Side-chain preferences of a minibinder against bacterial 2,3-butanediol dehydrogenase

The target is a bacterial 2,3-butanediol dehydrogenase, an enzyme that interconverts acetoin and 2,3-butanediol. The sequence used here may represent only part of the protein.

Target sequence: MNNAGIAQVQALADVTPEEVDRIMRINVQGTLWGIQAAAKKFIDRQQKGKIINACSIAGHDGFALLGVYSATKFAVRALTQAAAKEYASRGITVNAYCPGIVGTGMWTEIDKRFADITGAPVGETYKKYVEGIALGRAETPDDVASLVSYLAGPDSDYVTGQSILIDGGIVYR

Starting minibinder, 76 residues: DDIRAVINFPYEDEDGAKPSLVMLGEDDDDANVDVDAEDDPNRLRIRDDDDVRDVDVSEEDAAVARAVVRRWRRRR

Predicted structure:
Amino acid sequence: MNNAGIAQVQALADVTPEEVDRIMRINVQGTLWGIQAAAKKFIDRQQKGKIINACSIAGHDGFALLGVYSATKFAVRALTQAAAKEYASRGITVNAYCPGIVGTGMWTEIDKRFADITGAPVGETYKKYVEGIALGRAETPDDVASLVSYLAGPDSDYVTGQSILIDGGIVYR
Amino acid sequence: DDIRAVINFPYEDEDGAKPSLVMLGEDDDDANVDVDAEDDPNRLRIRDDDDVRDVDVSEEDAAVARAVVRRWRRRR
Repeated sequence: MNNAGIAQVQALADVTPEEVDRIMRINVQGTLWGIQAAAKKFIDRQQKGKIINACSIAGHDGFALLGVYSATKFAVRALTQAAAKEYASRGITVNAYCPGIVGTGMWTEIDKRFADITGAPVGETYKKYVEGIALGRAETPDDVASLVSYLAGPDSDYVTGQSILIDGGIVYR
Repeated sequence: DDIRAVINFPYEDEDGAKPSLVMLGEDDDDANVDVDAEDDPNRLRIRDDDDVRDVDVSEEDAAVARAVVRRWRRRR
């Protein structure tokens, strides 16, 4: 199964070198290559611009059974900060968005992996995560898109280096 | 032709980790993603210069990208 860009669910004691190498390659190196490519497009055009990275609430807190995934999202946050500092003089902002529990088929796979490892019934882990959301519902892609559109438009011109939580009240940083 | 913002979605193919750049602009061709193409929840059709390619991304990333492009177009 192709798991590009999705969470790795595994106890830290049980992760393998191959699993670590793959998720680090996709989430960390892939983000870096995207920053390089996006910055080059703005620089070659001699224009200001905005780079927006995909992060997660796992970029602000480490989550049990998502430890390596969380580490990669902390790395995305660090790369966002570093790139923002390096490209500020060119008028290029660099930010990230940090979604919570987005109700897509991705969580079907995550929940099944949790169930396999913990012995919980299928569906129970997702339900418990959603119950922990202060706004009382799972996030939608449209919720995330509202922040991303703000970061892409002119109202965010003074925002840079930030990895902004949009999670309905899960992680407070 | 002016690119205003780039959304950076990492992905992997058989040759390794690659960037997937969703570009948002300000003219009639205001985004490089075909939100009306294909129903696959894990795939984006992305235009990069003269190339059109299908990129496999997480279902979350694909849904966010489509939602952003649709919202971006409505702002006009």

The site comprises a target strand around K50 to A54 and the helices near it. The binder's first strand pairs with this target strand, its second strand lies against the helix running from R22 to R45, and its helix covers the stretch from P141 to A152. All structures and all changes in binding described here are computed predictions, and none has been checked by experiment. Each step introduces one or more mutations into the baseline, meaning the best design up to that point, and is judged against it.

Step 1. The binder mutations I7→V and P19→G together give a predicted gain. In the first strand, the smaller valine keeps isoleucine's contact with target V148. In the second, P19 rests against target W33 and G34, whereas glycine forms a backbone hydrogen bond with target G30. Binder N8 also gains a backbone bond to target A54, and binder A17 reaches target Q29, while the contact of binder N8 with target N53 loosens and binder D1 loses its bond to target R45. Glycine has the amide hydrogen that proline lacks and allows a close approach, which may explain the result, although neither mutation is tested alone. Both enter the baseline.

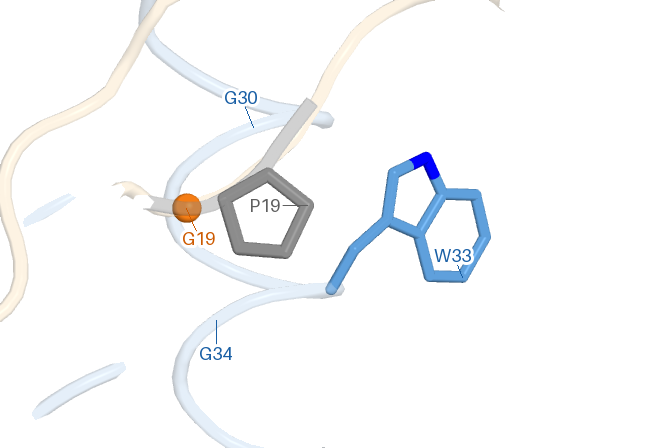
P19→G beside target G30, W33 and G34, with the old side chain in gray, the new one in orange and target residues in blue. Only one of the repeated predictions is pictured each time, with dashes for its possible hydrogen bonds; some don't hold up in repeat predictions, and the text doesn't count them.

Step 2. With D15→E, predicted binding is unchanged. This binder loop position makes no lasting contact with the target as either residue, so lengthening the acid offers little. Elsewhere, binder R4 gains contacts with target A152 and P154 but also approaches the like charge of target K50. The baseline keeps D15.

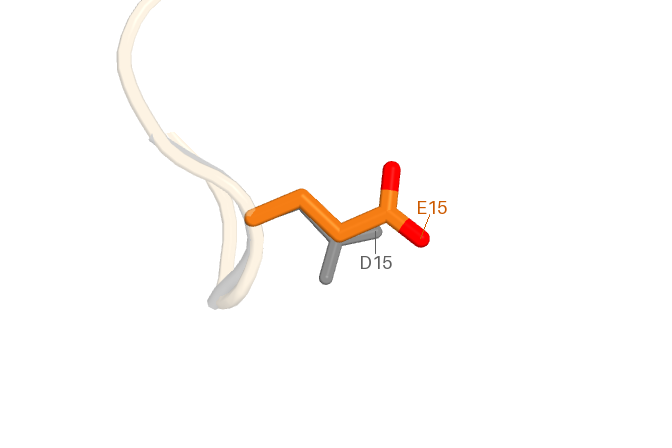
D15→E, with no target residue near enough to be drawn.

Step 3. The pair D2→E and M23→Q is predicted to be harmless, without improving on the baseline. D2, in the binder's opening loop, forms a salt bridge with target R45, while glutamate only grazes target Q47. Binder D1 regains its backbone bond to that arginine. In the second strand, glutamine lies against target K41 as methionine does, suggesting that a flexible polar side chain can also serve beside this lysine. Neither mutation is kept.

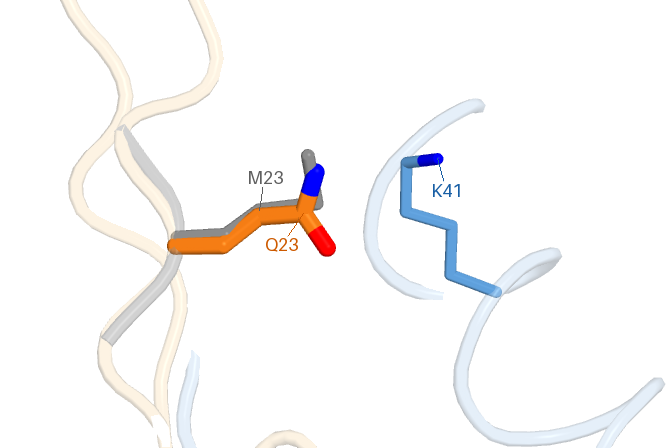
M23→Q beside target K41.

Step 4. A17→P leaves predicted binding about where it was. Alanine in the binder's second strand touches target R25 and Q29, and the proline ring extends this to W33. Binder R4 again reaches target A152 and P154, while binder E12 loses some contact with target R25. The ring appears to fit, but its extra nonpolar surface brings no evident advantage, and A17 stays.

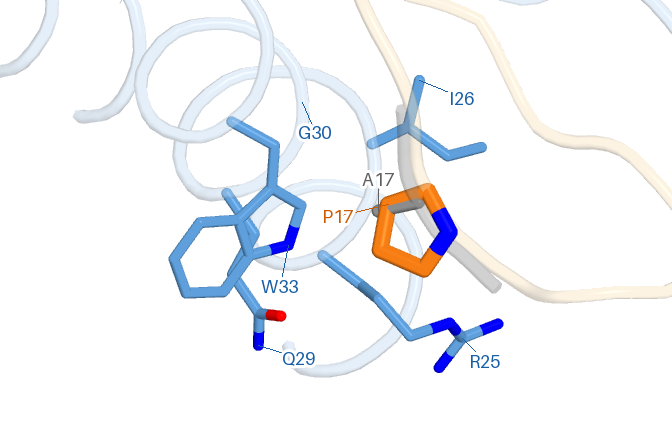
A17→P among target R25, I26, Q29, G30 and W33.

Step 5. Introduced alone, D2→E produces neither a predicted gain nor a loss. The salt bridge to target R45 again gives way to a glancing contact with target Q47, and binder V7 picks up target I52. The bridge therefore seems dispensable, as is common for charge pairs at a mobile chain end. Read with step 3, this also suggests that M23→Q has little effect of its own. The baseline stands.

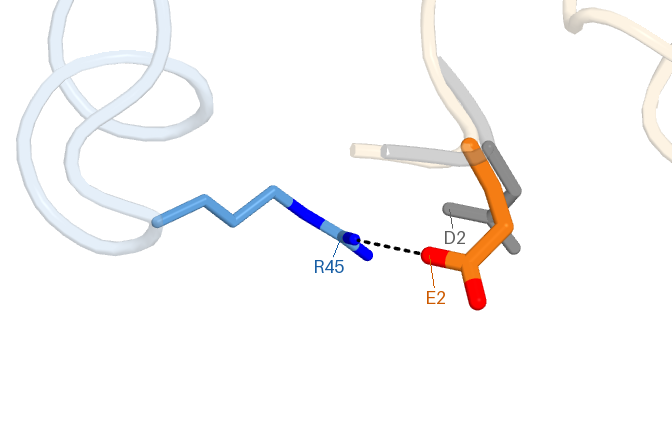
D2→E near target R45.

Step 6. A67→E, in the binder helix, is expected to give an equally strong binder. Alanine sits against target P141. Glutamate keeps that contact and reaches target D142, bringing like charges together. Binder R71 loses target S149, and the binder R4 contacts of step 2 return. Any benefit from the longer side chain may be offset by repulsion, and the mutation is not carried forward.

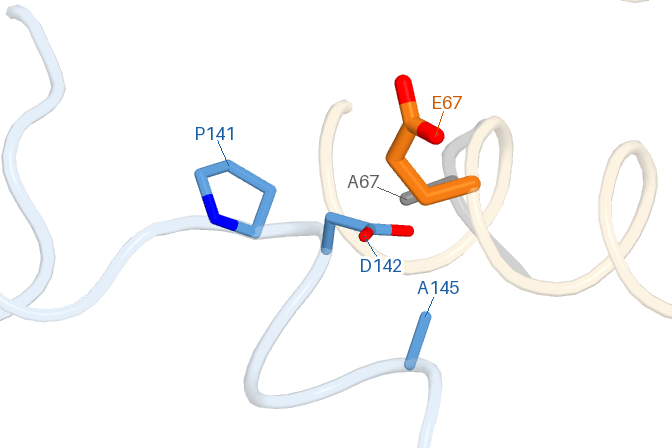
A67→E beside target P141, D142 and A145.

Step 7. The mutation L24→E is predicted to destabilize the complex. Both leucine and glutamate at this second-strand position only brush target A152, so direct contacts do not explain the loss. Other parts of the interface shift: binder P10, E12 and A17 lose contact with target G30, R25 and Q29, respectively, although binder E12 gains a salt bridge to target R22 and binder S58 a backbone bond to target A4. Leucine may help hold the binder's strands in place in a way that a charged residue cannot. L24 is retained.

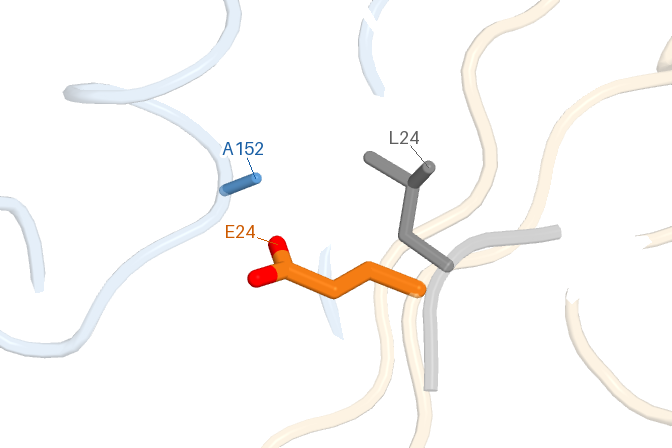
L24→E near target A152.

Step 8. When D1→G, V6→I, D56→F and S58→T are combined, predicted binding is improved. In the first strand, isoleucine keeps valine's contacts with target A38 and F42 and its backbone pairing with target K50 and I52, and it also reaches target K41. Loop residue S58 is only marginally in touch with the target, whereas threonine bonds to the backbone of target A4 and leans on G5. Binder V7 also gains target I52. The other mutations do little directly: G1 gives up aspartate's faint contacts, and F56, in the fourth strand, merely skims target A4. Fuller nonpolar contact at position 6 and the new bond at 58 are plausible causes, but their contributions cannot be separated. All four mutations join the baseline.

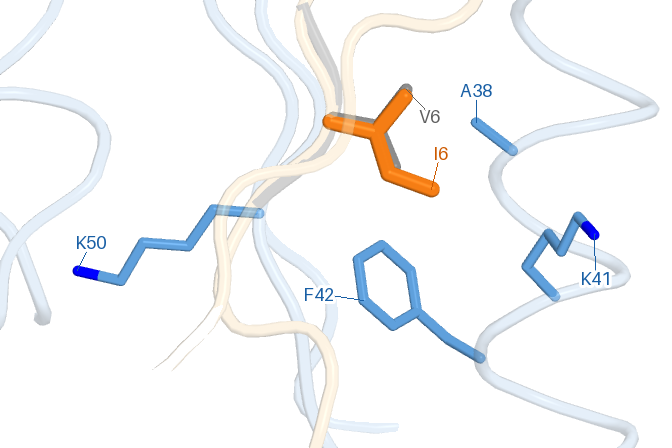
V6→I among target A38, K41, F42 and K50.

Step 9. A design carrying I3→D, I6→Y, L21→F and R71→H is expected to be a weaker binder. Loop residue I3 lies against target F42 and R45 and bonds through its backbone to target Q47; aspartate exchanges all this for a salt bridge with R45. The aromatic rings at binder positions 6 and 21 meet the same target residues as their predecessors, while binder A17 loses target Q29 and binder M23 loses target K41. In the helix, histidine gives up target A145 but hydrogen-bonds to target S149. Uncovering F42 may be costly, or the rings may crowd the target helix, but no single mutation can be blamed. All four are discarded.

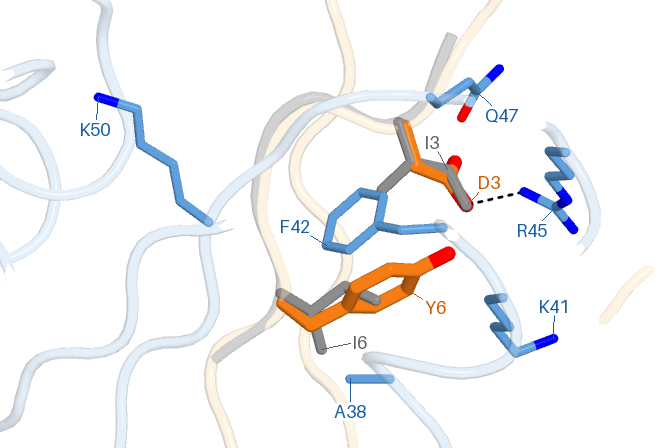
I6→Y and I3→D with target A38, K41, F42, R45, Q47 and K50.

Step 10. S20→A is predicted to be helpful. Neither serine nor alanine at this second-strand position makes a persistent target contact, and the only other change is that binder E59 loses a hydrogen bond to target G105. The contacts thus leave the gain unexplained. Removing the hydroxyl may favor the binder's own fold between the interface residues G19 and L21. A20 becomes part of the baseline.

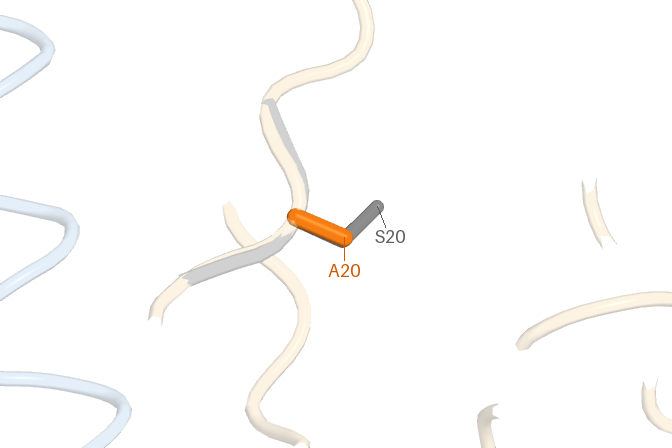
S20→A, with no target residue within drawing distance.

Step 11. The charge reversal R71→E leaves predicted binding essentially unchanged. From the binder helix, arginine forms a salt bridge with target D142 and lies along A145, S146 and S149, of which glutamate keeps only A145. Binder V7 also loses target V148. Meanwhile, binder E59 gains target T104 and G105, and binder N42 bonds to target N2. Either these additions compensate or the arginine contributes less than its reach suggests. The baseline retains R71.

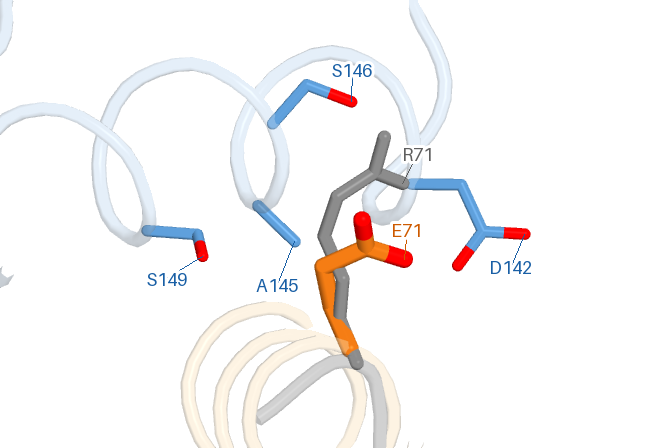
R71→E beside target D142, A145, S146 and S149.

Step 12. No appreciable change in binding is predicted for E60→Q. Near the start of the binder helix, glutamate touches target V102, and glutamine touches both V102 and M106. These partners are nonpolar, so the shape the two side chains share probably matters more than their charge. E60 remains.

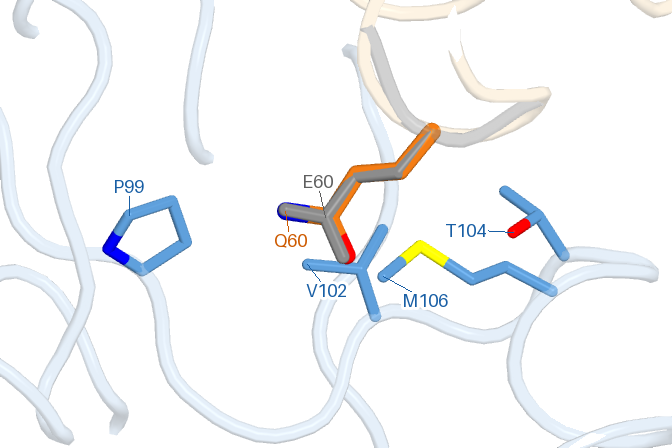
E60→Q near target P99, V102, T104 and M106.

Step 13. Together, F9→W and D13→A bring a predicted loss. Phenylalanine in the binder's first strand rests on target A54, whereas tryptophan leaves that contact and hydrogen-bonds to target Y97. Binder loop position 13 stays clear of the target in both designs. Binder E12 loses some contact with target R25, and binder E59 regains its bond to target G105. The larger indole may fit poorly where phenylalanine sits, although an effect of D13→A on the fold cannot be excluded. Neither is adopted.

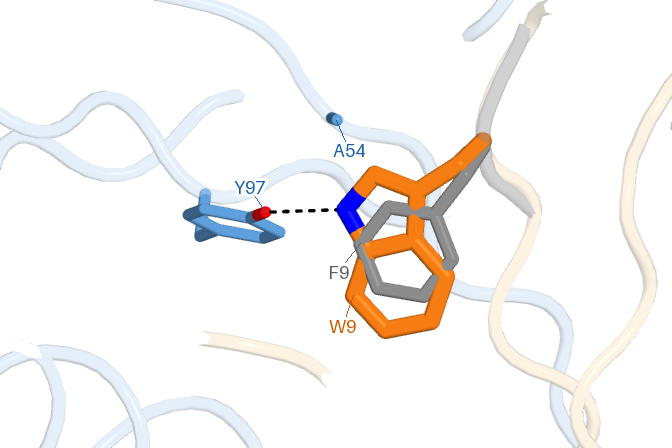
F9→W with target A54 and Y97.

Step 14. The combination of D2→Q and N8→Q is predicted to be neutral. Binder position 2 remains at the fringe, near target Q47. In the first strand, glutamine preserves asparagine's hydrogen bonds to target T31, I52 and N53 and its contact with G34, but loses the backbone pairing with A54. Binder P10, L21 and E59 gain contacts with target G5, K41 and T104, respectively. Either amide seems able to satisfy this polar spot, and the baseline is left as it is.

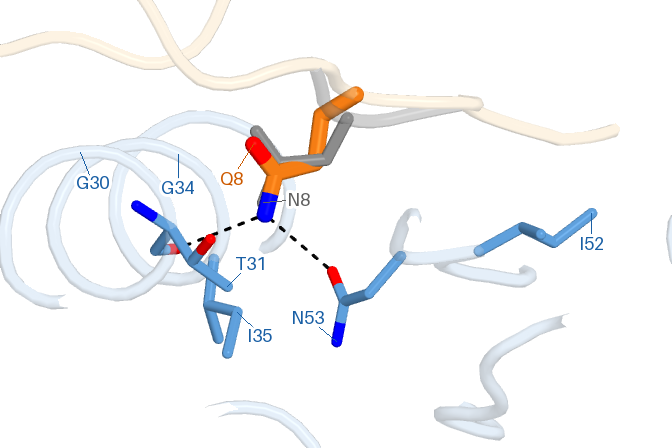
N8→Q among target G30, T31, G34, I35, I52 and N53.

Step 15. After Y11→F, predicted binding is much the same. Tyrosine in the binder's first strand makes only slight contact with target N3 and I26, and phenylalanine only with I26. Binder E59 gains target T104 and G105. The hydroxyl appears to matter little here, and Y11 is kept.

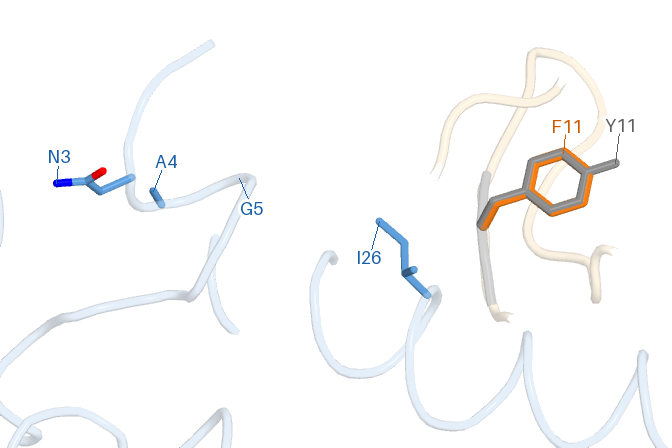
Y11→F near target N3, A4, G5 and I26.

The best design overall is the baseline reached in step 10, which carries D1→G, V6→I, I7→V, P19→G, S20→A, D56→F and S58→T. It is expected to be a much stronger binder than the starting design, and its interface is predicted with confidence.

Final sequence: GDIRAIVNFPYEDEDGAKGALVMLGEDDDDANVDVDAEDDPNRLRIRDDDDVRDVFVTEEDAAVARAVVRRWRRRR

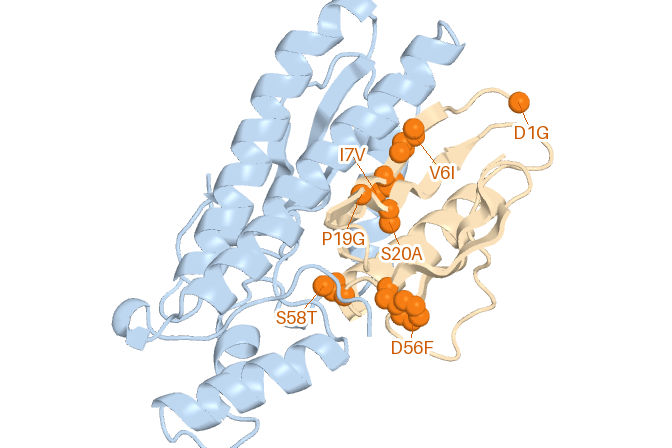
The final complex, with the target in pale blue, the binder in pale orange and the side chains that differ from the start as orange spheres.

The predictions favor a binder that pairs its first strand with target K50, I52 and A54 and covers the neighboring helices with closely fitting nonpolar side chains. The preferred design has isoleucines at binder positions 3 and 6 against target F42, valine at 7 against target I52 and V148, phenylalanine at 9 on target A54, and leucine at 21 over target G34, A37 and A38. An amide at binder position 8 meets target T31 and N53, glycine at 19 approaches target G30, and threonine at 58 lies by target A4. In the binder helix, A63, V64, A67, V68 and W72 cover the surface from target P141 to A152, though most of these are never varied.

The predictions also favor alanine at binder position 20 and leucine at 24, despite their lack of substantial target contact. The salt bridges from binder positions 2 and 71 appear optional, as does the charge at 60. Glutamate at 24 is best avoided. Aspartate at 3 and larger aromatic residues at 6, 9 and 21 also call for caution, although each is predicted to be harmful only as part of a combination.